The target is a glycosyltransferase from the BOP clade.

Target sequence: MASSQQPDKAKPHVLLIPFPAQGHVNPLIRLAKALHMRSFHVTFVHTEHNHRRLLRSRGPGVVEEVPGFRFETIPDGLPLAELDGIQDIWKLCEATRRTCPGHVRELVERLSRTHGIPPVTCVIADGAMGFVVHVAKEMGLPAYLFFTTSACGFLAYLNFDQLAKRGYVPFKGK

Starting binder sequence: GYTDEIDEAFDMLESMLTTLAGMMMDYGDGSFSDDDVDAFKSVSRALRELRDAARNGSSDEEIARLAAKYFRLKKDFFDRFQ

The two are predicted to dock like this:
């Protein structure tokens, strides 16, 4: 007889990996919660920097787990002393690209060995973390990019700024 | 003051710059020079300076100055690829 399947082991399991900045994390958490309400098993990943920042600002309840919704932490390669956020977006992107691929792979492998958890069936990564798609492909997993801003919003950014549109603008000539 | 709507707008702008940086690294295929990267960093730094000034309640004059700097650097950056 083939091994019996428990309902939780048969569930799709989504691994969600936001870019470690507040504007990226919150939309992805909302997606994660919506998937969980639709009976997906969910693992949401915080990088160490963002994990520490959230704990400081909002307390330990920000990572409270419930059945079928897990939080995991991976290194981002940045010093923990930078809890007030990274001022250099380029440097943060470099650090995630350099450090996260191996840790994502290790996390997926560890989750596949964890009793009582269905194997990861797909990965949703932040659009700023396109390298994760390659990692997922190497592991035979479908991967999707989540963009926090639509193509129309990006085109508006190129032509005019959301701050100007919302009235928070520099004066150029009265 | 610094409303949730303004904070959200800054999050959106930083998210756009972050996504652009990631795409430049992951899909740029070496087409961006060190000068292009330095120009990007100048835009990113100017946006953060503006956000910090707004969040900390700096004067309207200082906020206007920093906003003008951000918009100029942003324009200069994107003009490099016209």

All structures and binding effects here are computed estimates that only experiments could confirm.

Round 1 made four edits to the binder: glutamate 5 to leucine, alanine 9 to valine, methionine 25 to valine and arginine 48 to isoleucine. With these, its predicted affinity fell. The variant could not be placed reliably on the target and was dropped. Met25 had rested against the target's Trp90, Cys93, Glu94 and Arg97, a span that valine may be too short to cover, though any of the edits could have been responsible.

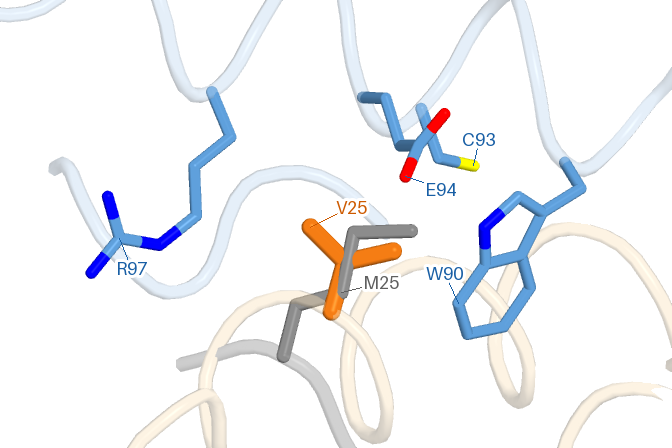
Methionine 25 to valine beside the target's Trp90, Cys93, Glu94 and Arg97, with the old side chain gray, the new one orange and target residues blue. Dashes in these pictures mark polar contacts in a single prediction; the text follows the consensus of the predictions, so the two can differ.

Round 2 changed threonine 18 to isoleucine and leucine 20 to isoleucine, both in the binder's first helix. What happened to predicted binding was that it went up. Ile18 kept threonine's contacts with the target's Phe19, His24 and Ile89 and added Ile86, while position 20 still made no lasting contact. The binder shifted, bringing its Leu17 against the target's Ile89. A nonpolar side chain plausibly suited this greasy patch better than a hydroxyl, although neither edit was tried alone. Both were carried forward.

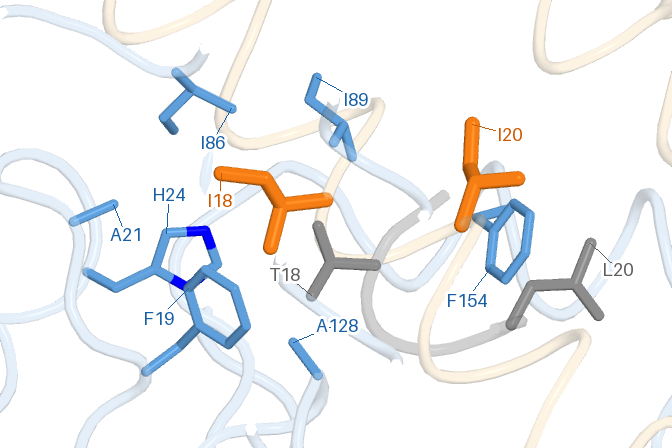
Threonine 18 to isoleucine and leucine 20 to isoleucine, with the target's Phe19, His24, Ile86 and Ile89.

Round 3 tested serine 15 to alanine. The predicted verdict was neutral. Like serine, alanine touched the target's His24 and hydrogen-bonded to it through the binder's backbone, and it also met the target's Gly23. The hydroxyl therefore seemed dispensable, but the edit was not kept.

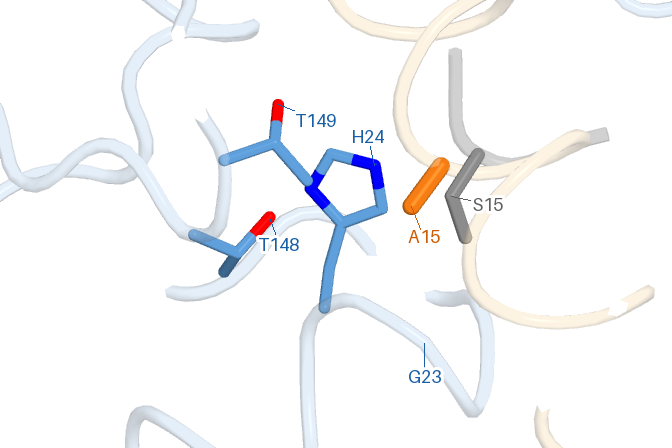
Serine 15 to alanine near the target's Gly23 and His24.

Round 4 combined isoleucine 18 to methionine, phenylalanine 40 to asparagine, phenylalanine 78 to isoleucine and aspartate 79 to glutamate. Should the binder carry these, its affinity was expected to fall sharply. No dependable binding position emerged. The edits disturbed Ile18's patch, Phe40's contacts with the target's Ile89 and Trp90, and Phe78's with the target's Tyr157. Polar asparagine seemed a poor partner for nonpolar neighbours, but its share of the loss was unknown.

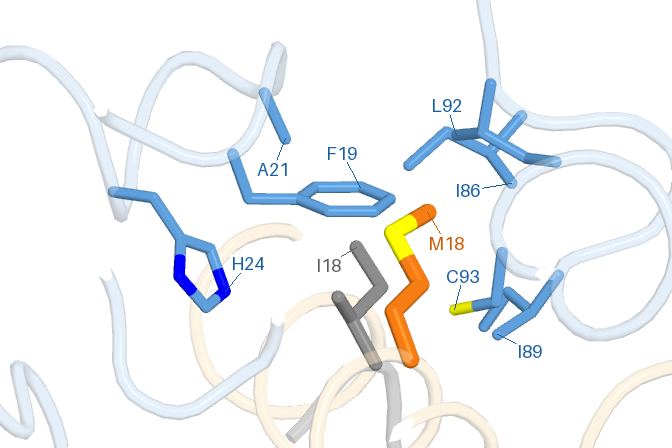
Isoleucine 18 to methionine, overlaid on the earlier pose near the target's Phe19, His24, Ile86 and Ile89.

With serine 44 to threonine in round 5, computed binding stayed put. In the binder's second helix, serine had only grazed the target's Ile89. Threonine's extra methyl settled against it, but the binder moved and its Phe40 lost that same partner, perhaps an even trade.

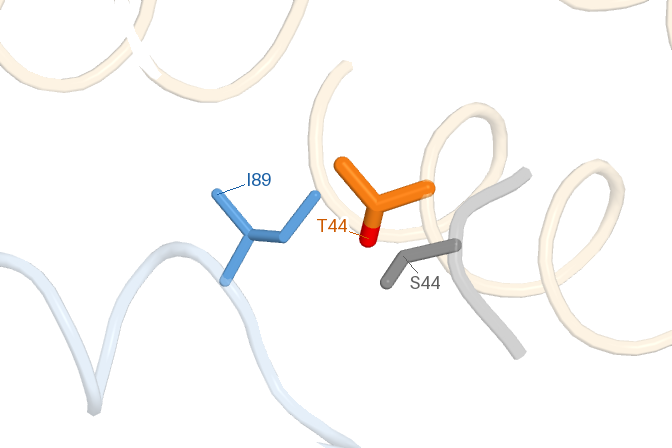
Serine 44 to threonine beside the target's Ile89.

Round 6 tried alanine 21 to valine, and the verdict was a predicted loss. Valine kept alanine's contact with the target's Trp90 and reached Cys93. The binder shifted, forming some new contacts, but its Met24 and Lys41 left the target's Trp90 and its Leu17 left Ile89. A branched side chain was probably too bulky where the helix lay so close.

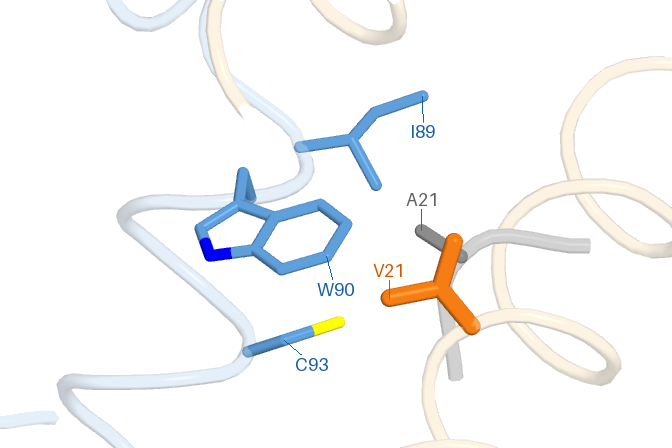
Alanine 21 to valine beside the target's Ile89, Trp90 and Cys93.

Given arginine 48 to tyrosine in round 7, the binder was expected to hold its affinity steady. Arginine had brushed the target's Ile86 and Gln87, whereas the ring lay against Gln87 and Ile89. Neither the charge nor the ring appeared decisive beside this loop.

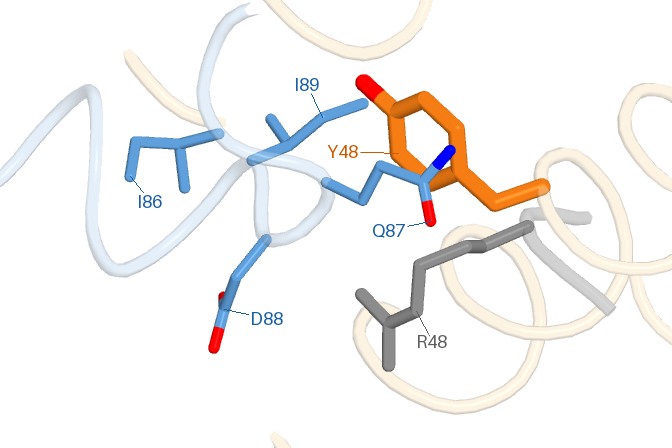
Arginine 48 to tyrosine near the target's Ile86, Gln87 and Ile89.

Round 8 brought together serine 15 to alanine, threonine 19 to aspartate, methionine 23 to phenylalanine and aspartate 52 to isoleucine. Modelled binding went up. Ala15 kept the backbone hydrogen bond to the target's His24. Asp19 exchanged threonine's contact with the target's Phe147 for a hydrogen bond to Thr149, despite approaching the like-charged Asp126. Phe23 met the target's Phe160 in place of Phe147, Phe154 and Leu163, and Ile52 had no stable partner at this stage. These mixed changes did not single out a cause, although Ala15 alone had been neutral. All four edits joined the best design so far.

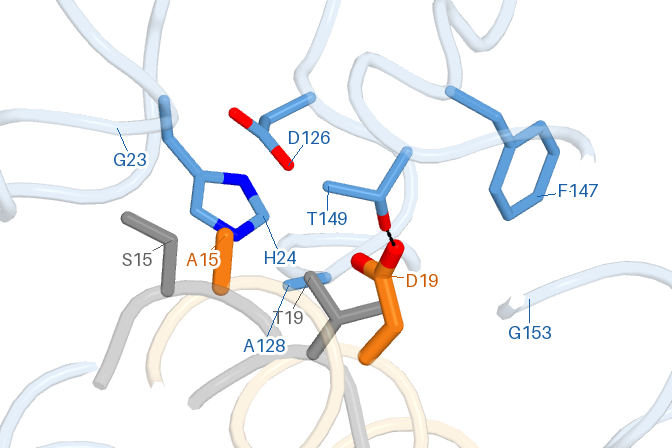
Threonine 19 to aspartate and serine 15 to alanine, with the target's Gly23, His24, Asp126, Phe147 and Thr149.

Round 9 tested serine 31 to arginine. Predicted verdict: neutral. This binder loop position went from no regular contact to skimming the target's Leu158 and Asn159, presumably too lightly to matter.

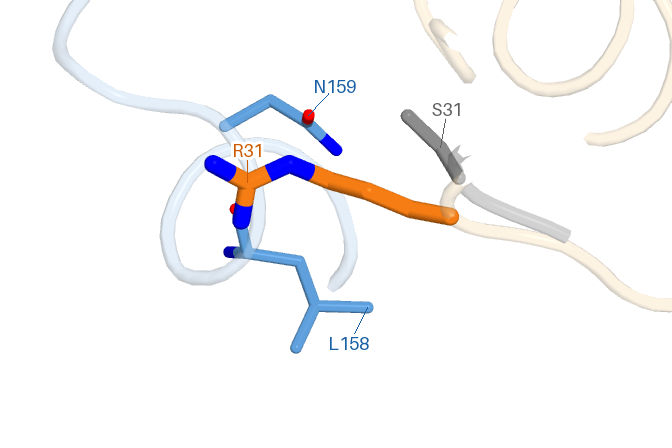
Serine 31 to arginine near the target's Leu158 and Asn159, with the old binder overlaid on the new pose.

Round 10 made the edits aspartate 11 to asparagine, methionine 16 to tyrosine, alanine 21 to valine and serine 44 to threonine. With this set, affinity was predicted to drop steeply. Position 11 lost its faint touch on the target's Gln22 and Gly23, Tyr16 only grazed the target's Thr149, as methionine had, and Thr44 again met its Ile89. The binder's Leu17, Met24 and Lys41 lost the same contacts as in round 6. That implicated Val21, without showing why the loss was larger here.

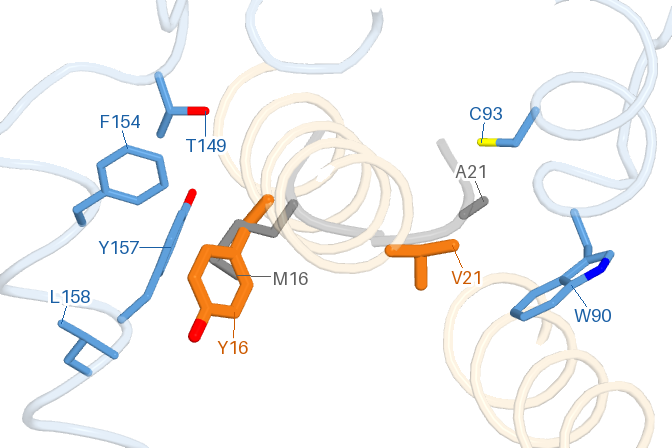
Alanine 21 to valine and methionine 16 to tyrosine near the target's Trp90, Cys93 and Thr149, with the old binder overlaid on the new pose.

Round 11 changed aspartate 19 to threonine, alanine 21 to methionine, glycine 22 to alanine and phenylalanine 23 to isoleucine. Computed binding went far down, and the binder found no convincing placement. Methionine may have crowded the target's Trp90, where alanine had fitted, but the edits also altered the residues meeting the target's Thr149 and Phe160.

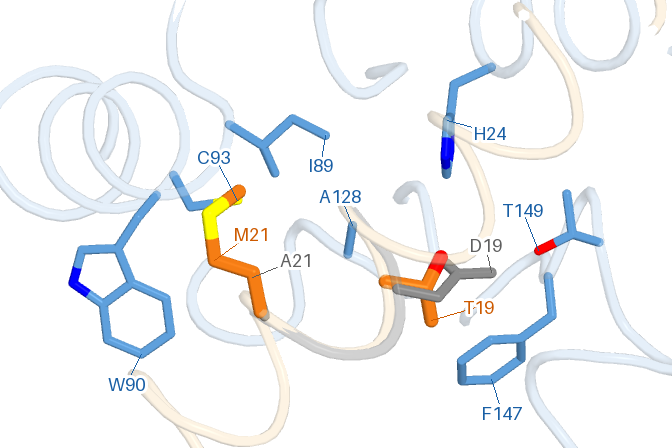
Aspartate 19 to threonine and alanine 21 to methionine, overlaid on the earlier pose near the target's Trp90, Phe147 and Thr149.

Round 12 took glycine 22 to alanine by itself. The verdict was a predicted gain. Glycine had lain at the margin of the target's Cys93, Arg97 and Ala128, and the new methyl nestled against Ala128. It probably filled a small gap, and alanine also tends to steady a helix. The edit was kept, showing that a poor combination can hide a useful member.

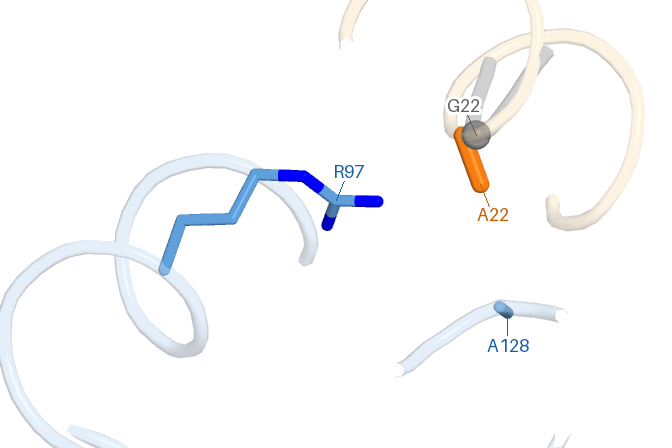
Glycine 22 to alanine near the target's Arg97 and Ala128, with the old binder overlaid on the new pose.

Should the binder carry alanine 15 to leucine, as in round 13, its affinity was expected to fall. Leucine touched the target's Gly23, His24 and Cys152, but the backbone hydrogen bond to His24 disappeared. Since serine and alanine both allowed that bond, the site seemed to favor a small side chain.

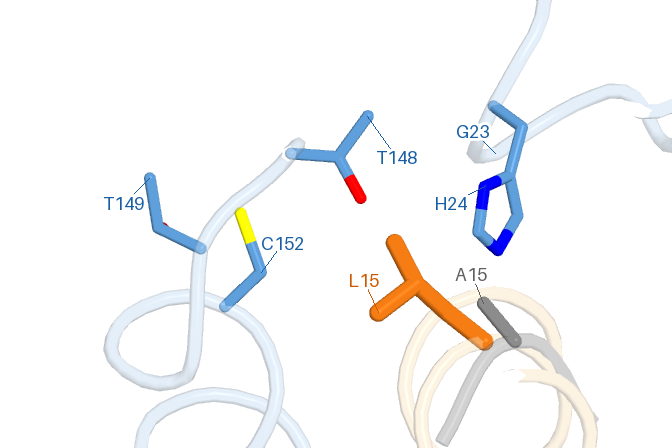
Alanine 15 to leucine beside the target's Gly23, His24 and Cys152.

With alanine 9 to leucine in round 14, predicted binding stayed about level. Leucine reached the target's Leu163, where alanine had made no persistent contact. This nonpolar pairing, away from the central patch, apparently added little.

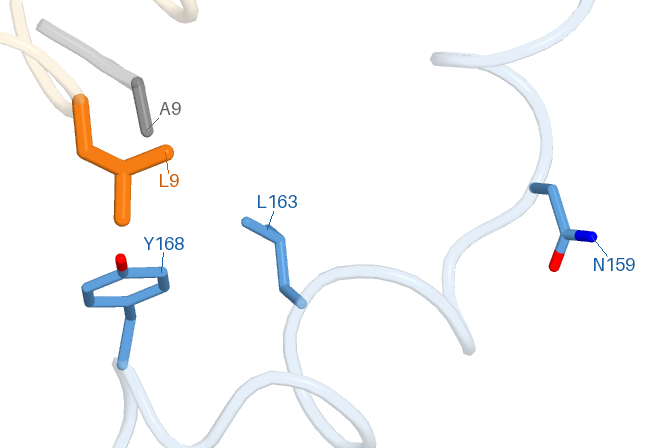
Alanine 9 to leucine near the target's Asn159, Leu163 and Tyr168.

Round 15 tested phenylalanine 40 to methionine. Predicted verdict: gain. Methionine kept the contact with the target's Trp90 but gave up Ile89. Elsewhere, the binder's Asp7 and Asp11 formed salt bridges with the target's Arg53, and its Ser44 hydrogen-bonded to the target's Asp88, while its Met24 and Phe71 lost contacts. A flexible but still nonpolar side chain may have let these polar pairs form. The edit was carried forward.

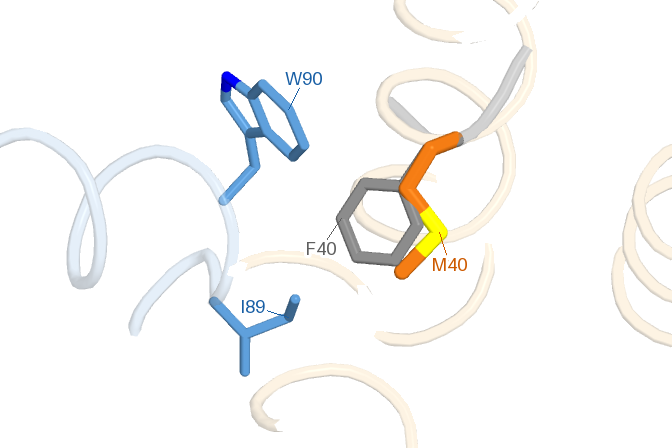
Phenylalanine 40 to methionine beside the target's Ile89 and Trp90, with the old binder overlaid on the new pose.

Given arginine 48 to lysine in round 16, the binder's modelled affinity held steady. Lysine stayed against the target's Ile86 and Asp88, but lost arginine's contact with Gln87 and its hydrogen bond to the Ile86 backbone. As with tyrosine, the position seemed tolerant, and arginine remained.

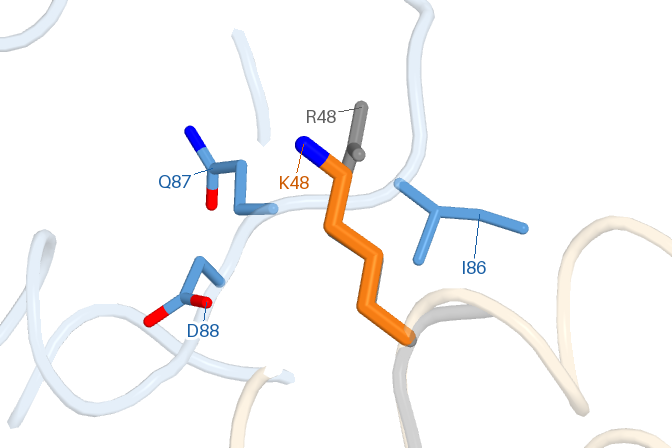
Arginine 48 to lysine near the target's Ile86, Gln87 and Asp88, with the old binder overlaid on the new pose.

Round 17 combined alanine 15 to leucine, isoleucine 18 to threonine, aspartate 26 to tryptophan and glycine 28 to tyrosine. Predicted binding went down heavily, leaving no trustworthy model of the complex. Leu15 had already done poorly alone, Thr18 returned a hydroxyl to the greasy patch, and tryptophan could not replace Asp26's salt bridge with the target's Arg97. Gly28 had lain in a loop without a steady partner. The blame could not be divided.

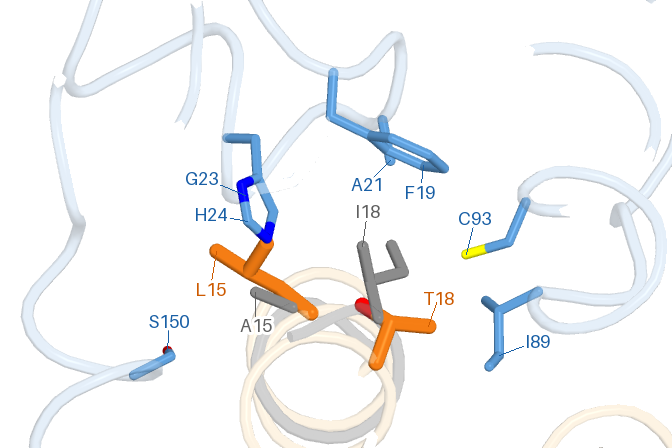
Isoleucine 18 to threonine and alanine 15 to leucine, overlaid on the earlier pose near the target's Phe19, Gly23, His24 and Ile89.

The best design overall came from round 15. It carried the edits of rounds 2, 8, 12 and 15, and was predicted to bind far better than the starting design.

Final binder sequence: GYTDEIDEAFDMLEAMLIDIAAFMMDYGDGSFSDDDVDAMKSVSRALRELRIAARNGSSDEEIARLAAKYFRLKKDFFDRFQ

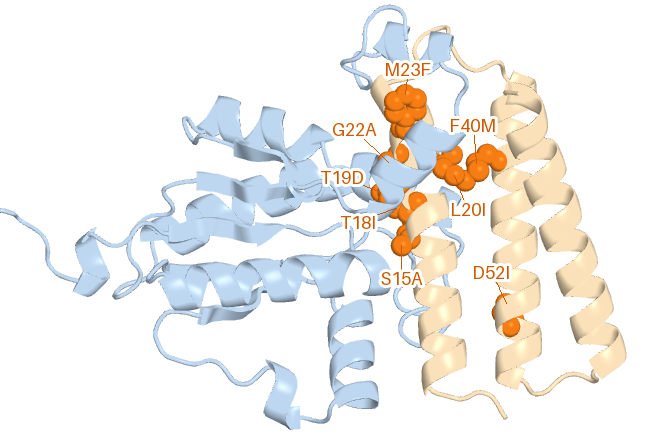
The final complex, with the target pale blue, the binder pale orange and side chains that differ from the start as orange spheres.

For this target, the predictions favored nonpolar cover over its Phe19, Ile89 and Trp90, supplied by the binder's Leu17, Ile18, Met25, Val37 and Met40. Where the first helix ran close to the target, they favored small side chains: serine or alanine at 15 by the target's His24, alanine at 21 by Trp90, and alanine rather than glycine at 22 by Ala128. Around this core, the binder's Asp7 and Asp11 paired with the target's Arg53 and its Asp26 with Arg97, though none was tested alone. Binder positions 9, 31, 44 and 48 tolerated the single edits tried. The predictions argued against extra bulk at 15 or 21, even when it added contacts, and cautioned against changing several core residues at once.